# Shaping a minibinder against a mimosoid TIR domain

A tyrosine flanked by a serine and a phenylalanine is the landmark of this binding site, which also includes a pair of leucines and an arginine-rich stretch. The target is a TIR domain-containing protein from the mimosoid clade, and the binder is a three-helix design of 68 residues. All structures and binding effects here are computed predictions, not bench measurements.

Target sequence: MKMGLRTKIWHNVAGSATCDVFINHRTVDTRRTVVRFLYDHLKQRGYKPFLDEENLRPGDRLLDTIDKSIRGCNVGVAVFSPRYSDSYFCLHELSLLVESKKPIIPIFYDVKPSQLRVMGSGIFSCSKKDLKRFNLAIEEAKCIVGLPFDSSKDDWSELVRKASNAVMSKLHDERMMMS

Starting binder: MSSDAEYEAFRDFARAFLRRRGEDTELGELFAEALFRLISIDGWPDETVLLYEEVRDAYFKYLVREQR

Predicted structure:
Amino acid sequence: MKMGLRTKIWHNVAGSATCDVFINHRTVDTRRTVVRFLYDHLKQRGYKPFLDEENLRPGDRLLDTIDKSIRGCNVGVAVFSPRYSDSYFCLHELSLLVESKKPIIPIFYDVKPSQLRVMGSGIFSCSKKDLKRFNLAIEEAKCIVGLPFDSSKDDWSELVRKASNAVMSKLHDERMMMS
Amino acid sequence: MSSDAEYEAFRDFARAFLRRRGEDTELGELFAEALFRLISIDGWPDETVLLYEEVRDAYFKYLVREQR
């Protein structure tokens, strides 16, 4: 099915970005099925989501591609989870989203905002500057109204629907702000 | 393709890479290539996905440091 006129108009307005939506998540906690369903749902609606499992290709320079995708996106989706904040990769991506002043839709996947903090334990090690940067990004994200999800009780399809609707609403808001 | 074979190949690489953190450049380039040769992580056990993310974190941190 070709894109409808409304979706085509949205695509054209947002088409200057490398991707419309950058999805940031900790795979071990969220398993690609939740994030993968959101990715597929957005693609089916004609948007350009970025997910590293789907959009990184052989020959891509990892850091450059990630940084360009974040700087070029219109909306970030940050999927916070119990082991999210012990990943350098996740925290760097979040920090860049915040520093680039991207609108962020938080998903609190099996975690409450109060439980999010940067832990410098295990193999995770970073400079004081990085730790400060990551903590600032986490504190900023905790202040944003997000979508809670309890994987033992809640319906995945409802999370995907709510997240997709929040993304589309933010993309619409970004288009109106640019006009 | 058998997910068991994919797990074993990746786990061997990840262990070698993490043991040689002080020589990240060569293993980092091998990780970048290996990352895109994986057919799927869908069926991987949690411990293998965790290793994947640890290798990715270590390599990405190295890349950020190299940028400076």

The binder's third helix lies along the site, from target R31 past Y88 to L62 and L63. Each step makes one or two swaps in the parent sequence, meaning the best design so far, and is judged against it.

## The binder loop and the surroundings of target Y88

Step 1 is R21I+D42Y. Binder R21, in the first helix, has no lasting contact with the target, while loop residue D42 grazes target R31 and R32. The variant ranks far lower and is dropped. It cannot be placed reliably on the target. Removing an acid near two arginines could be costly, but so could disturbing the first helix, and the swaps are not tested apart.

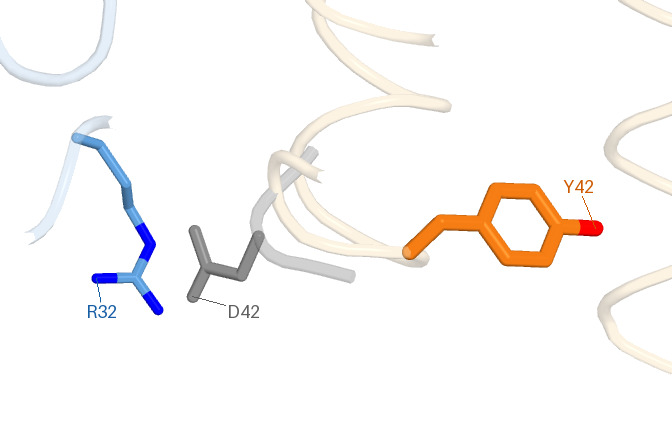
D42Y near target R32, with the variant laid onto the earlier pose, the old side chain in gray, the new one in orange and the target in blue. Throughout, dashed lines are the polar contacts of just the one model drawn; some don't hold up in repeat predictions, and the text doesn't count them.

Step 2, D57E, lengthens an acid in the third helix. The aspartate sits against target S87 and Y88, hydrogen bonding to S87 and to the backbone of Y88 and F89. Predicted binding is reduced, so the parent sequence stays. The variant has no dependable pose. Backbone amides at the start of a helix suit a carboxylate, and an extra methylene probably carries this one out of position.

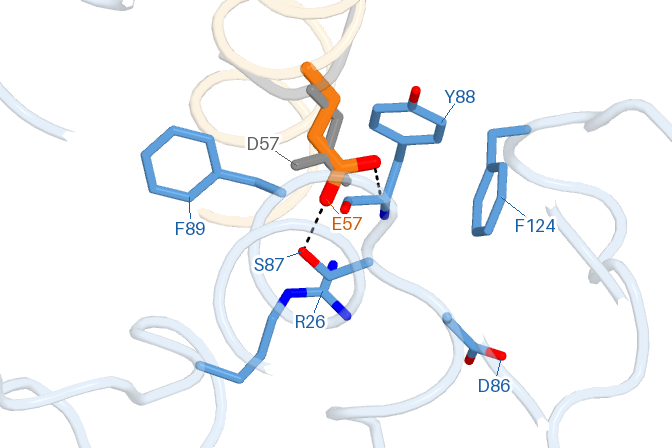
D57E among target R26, S87, Y88 and F89.

Step 3 tries K61A, one helical turn along, where the lysine rests on target Y88 and hydrogen bonds to the backbone of S125. It comes out far ahead in the prediction and becomes the parent sequence. A61 still touches Y88, and the binder shifts: its S3 meets target G59, while its E6 and R37 bond to the backbone of target L62 and E53, respectively. Some contacts lapse, including the bond from binder D57 to target F89. The small, helix-friendly alanine seems to let the binder settle more favorably around the tyrosine.

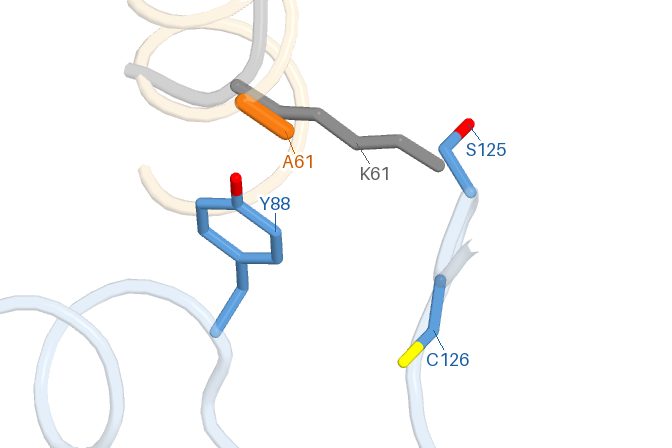
K61A beside target Y88, S125 and C126.

Step 4 combines D57N+A58R. Binder D57 now bonds to target S87 and the Y88 backbone, and A58 leans on target F124. The pair scores far below the parent sequence and is discarded. N57 keeps the S87 bond but takes its backbone bond from F89, while R58 still meets F124. Lost negative charge or added bulk might be responsible, and this step cannot separate them.

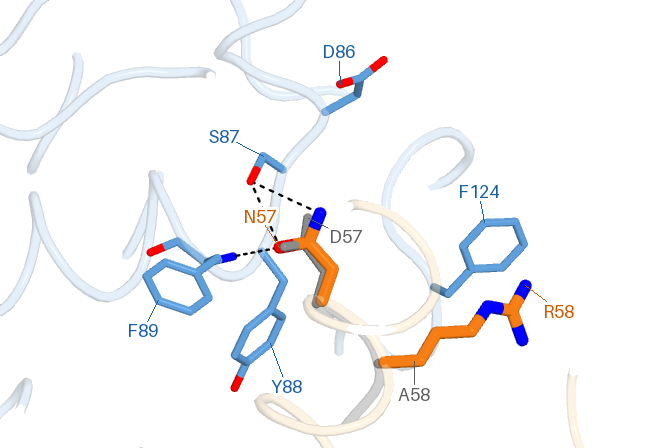
D57N+A58R with target S87, Y88, F89 and F124.

Step 5 is W44Y+R65L. Binder W44, in the loop, bonds through its backbone to target R31, and R65, late in the third helix, only brushes target S125. The combination is predicted to be severely damaging and is not kept. No trustworthy pose emerges. The tryptophan may brace the loop facing R31, although either swap could account for the loss.

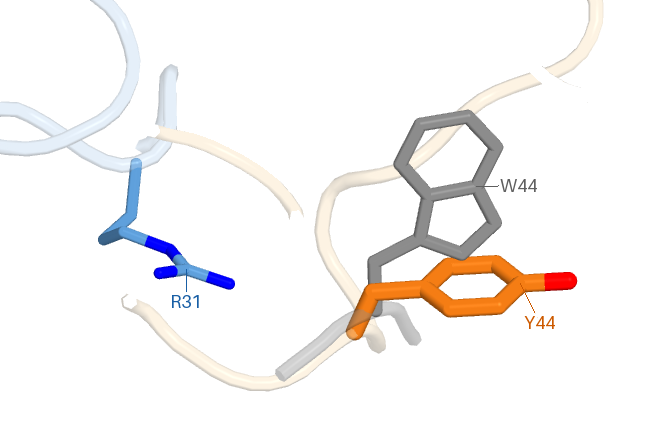
W44Y next to target R31.

## The middle of the third helix

Step 6 makes E54Q+F60V. Binder E54 has no regular partner on the target, whereas F60 lies among target L62, L63, I66, Y88, F89 and H92. Predicted binding is improved, and both swaps enter the parent sequence. Q54 likewise lacks a partner, and V60 touches just Y88 and F89. Elsewhere, the backbone of binder M1, R37 and L38 gains bonds to target R61, H11 and I9, respectively. A smaller hydrophobic group may seat the helix more comfortably, but removing the charge at 54 could also contribute.

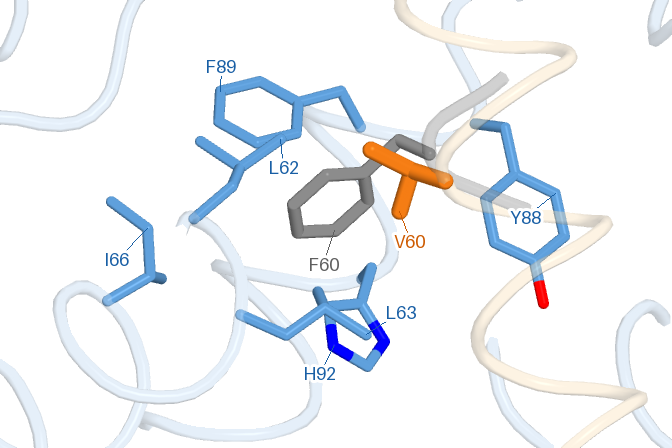
F60V against target L62, L63, I66, Y88, F89 and H92.

Step 7 is E53Y. This binder glutamate forms a salt bridge with target R26 and hydrogen bonds to T27 and the backbone of T27 and V28. The variant falls far behind in the prediction, and E53 stays. No reliable binding position is found. A bulky, neutral ring presumably cannot replace a carboxylate that pairs with an arginine while accepting backbone hydrogen bonds.

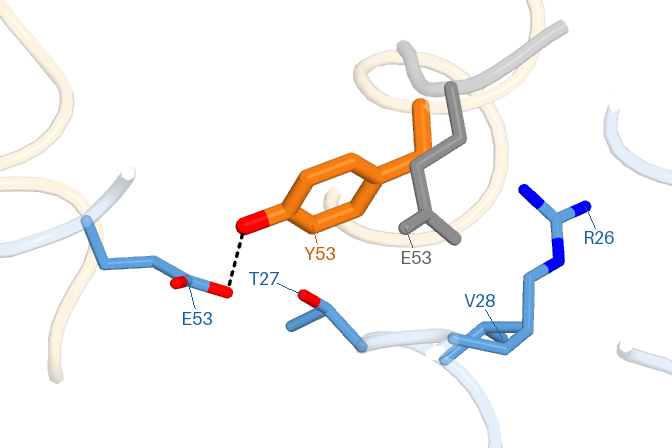
Binder E53Y with target R26, T27, V28 and the target's own E53.

Step 8 takes D57N alone. In the parent sequence, the aspartate bonds to target S87 and the Y88 backbone and also touches F89. The swap ranks much lower and is rejected. N57 again bonds to S87 and the F89 backbone, and the bonds from binder M1 and L38 disappear. Since asparagine is nearly the same size as aspartate, charge probably matters here, just as D57E suggests that length does. This swap could by itself explain step 4.

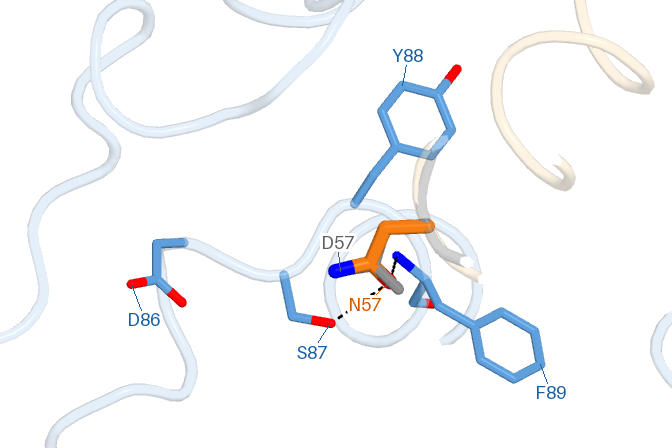
D57N beside target D86, S87, Y88 and F89.

## The target's L56 to D67 stretch and S125 loop

Step 9 pairs R37G+R65H. Binder R37, in the loop, makes a salt bridge with target D52, lies on L56 and bonds through its backbone to H11. Binder R65 bonds to the backbone of target S125. The pair is predicted to be advantageous and is carried forward. G37 only skims L56, while H65 rests on S125 and hydrogen bonds to target D130. Binder F36 gains contact with target R57 and P58, and binder R56 now pairs with D52. Glycine may relax the loop, and histidine may fit its polar surroundings better, but neither can be credited alone.

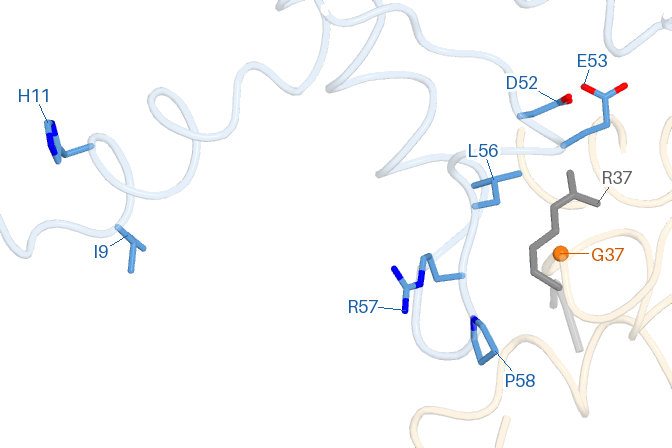
R37G near target H11, D52, L56, R57 and P58.

Step 10, L35Q, changes a second-helix leucine that sits against target L62. It scores below the parent sequence, which is retained. Q35 reaches the same residue, so the likely cost is chemical: a polar amide is a poor partner for leucine's hydrocarbon side chain.

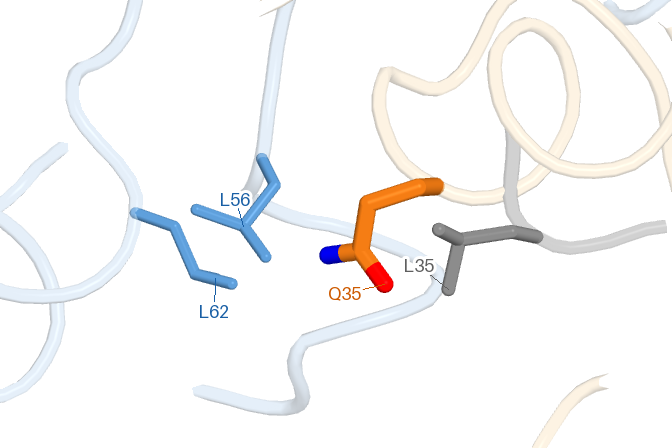
L35Q with target L56 and L62.

Step 11 is E8R+Q67R. Binder E8, in the first helix, makes no consistent target contact, and Q67, near the end of the chain, grazes target L63. Predicted binding is essentially unchanged, and neither swap is adopted. R8 also stays clear of the target, while R67 lies on L63 and forms salt bridges with target D64 and D67. Such pairs may gain little at an edge where water competes for the charges.

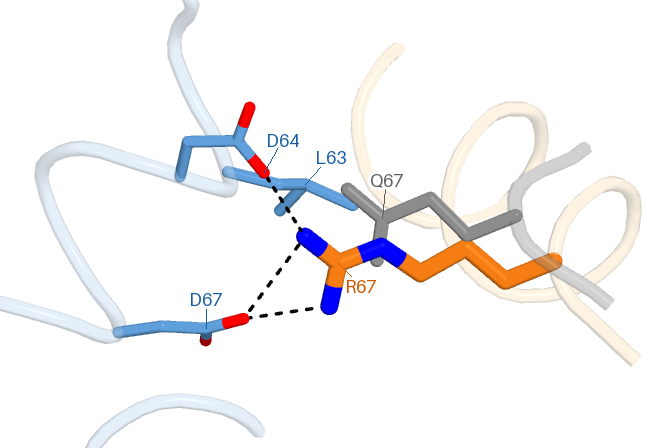
Q67R facing target L63, D64 and D67.

Step 12 isolates Q67R, starting from the same light contact with target L63. It ranks about level with the parent sequence, so Q67 remains. The arginine again meets target L63 and pairs with D64. This argues against E8R having masked a benefit, and suggests that a salt bridge here adds little.

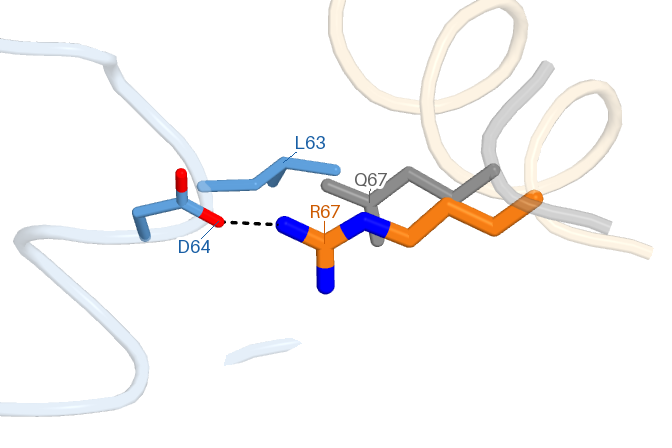
Q67R alongside target L63 and D64.

## The binder's N-terminus and central loop

Step 13 tries D4S, at a residue ahead of the first helix that just brushes target G59. The swap is predicted to be tolerated, without a gain, and is left out. S4 has no persistent target contact, which fits a position that contributes little with either side chain.

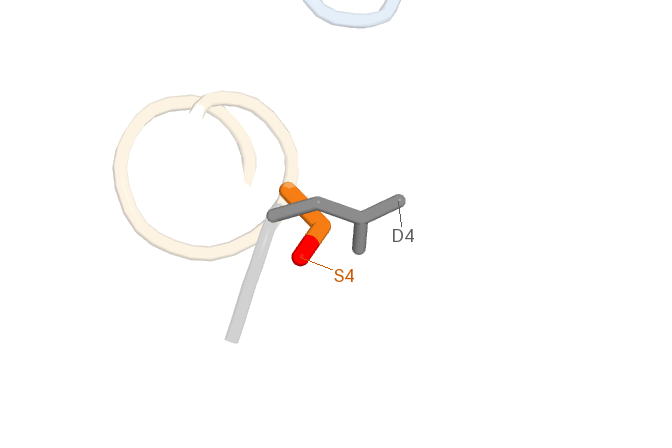
D4S, with no target residue near enough to draw.

Step 14 is L38Q+T48E. Binder L38, in the loop, lies on target P58, and T48, in the third helix, has no stable target partner. The variant comes out behind in the prediction and is set aside. Q38 leaves P58 and only skims target E53, E54 and L56, while E48 finds no partner. The binder shifts, and its E6 trades target R61 and L62 for S125. Losing the nonpolar contact with proline is a plausible cause, though T48E may share the blame.

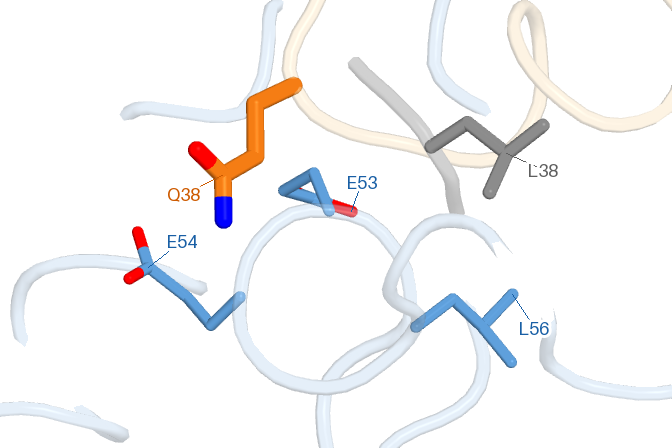
L38Q near target E53, E54 and L56, with the old binder laid onto the new pose.

Step 15, I41V, trims a loop residue that touches target T27 and R32 and bonds through its backbone to R31. The two designs score about the same, and the parent sequence stands. V41 keeps the backbone bond but loses the side-chain contacts, while binder D42 gains a backbone bond to target R32. The main chain may therefore matter more here than the exact size of the side chain.

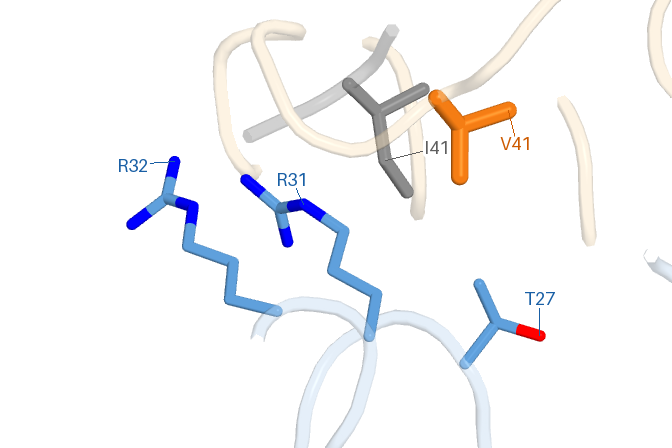
I41V with target T27, R31 and R32.

## The whole interface

The best design carries R37G+E54Q+F60V+K61A+R65H and ranks far higher than the starting binder, with a confidently predicted interface.

Final binder: MSSDAEYEAFRDFARAFLRRRGEDTELGELFAEALFGLISIDGWPDETVLLYEQVRDAYVAYLVHEQR

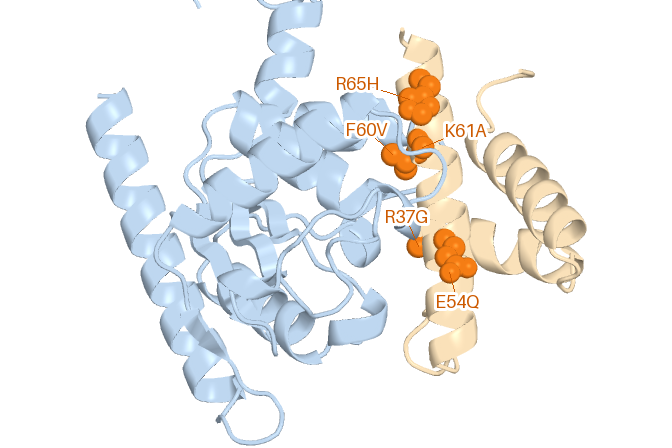
The final complex, with the target in pale blue, the binder in pale orange and the side chains that differ from the start as orange spheres.

The predictions favor a third helix anchored by two precisely placed acids: binder E53 at target R26, T27 and V28, and binder D57 at target S87, Y88 and F89. Beside Y88 they prefer alanine to lysine at position 61, the only gain traced to a single swap. V60 with Q54, and G37 with H65, are supported only as pairs.

Nonpolar side chains suit binder position 35 against target L62, and probably position 38 against P58. In the final model, the backbone of binder I41, D42 and W44 holds target R31, while binder D42 and D46 supply acids to the arginine-rich stretch.

The predictions argue against replacing either anchoring acid, even with a close relative at 57, and against making L35 polar. They also suggest caution at L38, D42 and W44, each changed only within a losing pair. The swaps tried at binder positions 4, 8, 41 and 67 make little predicted difference, even where they add salt bridges.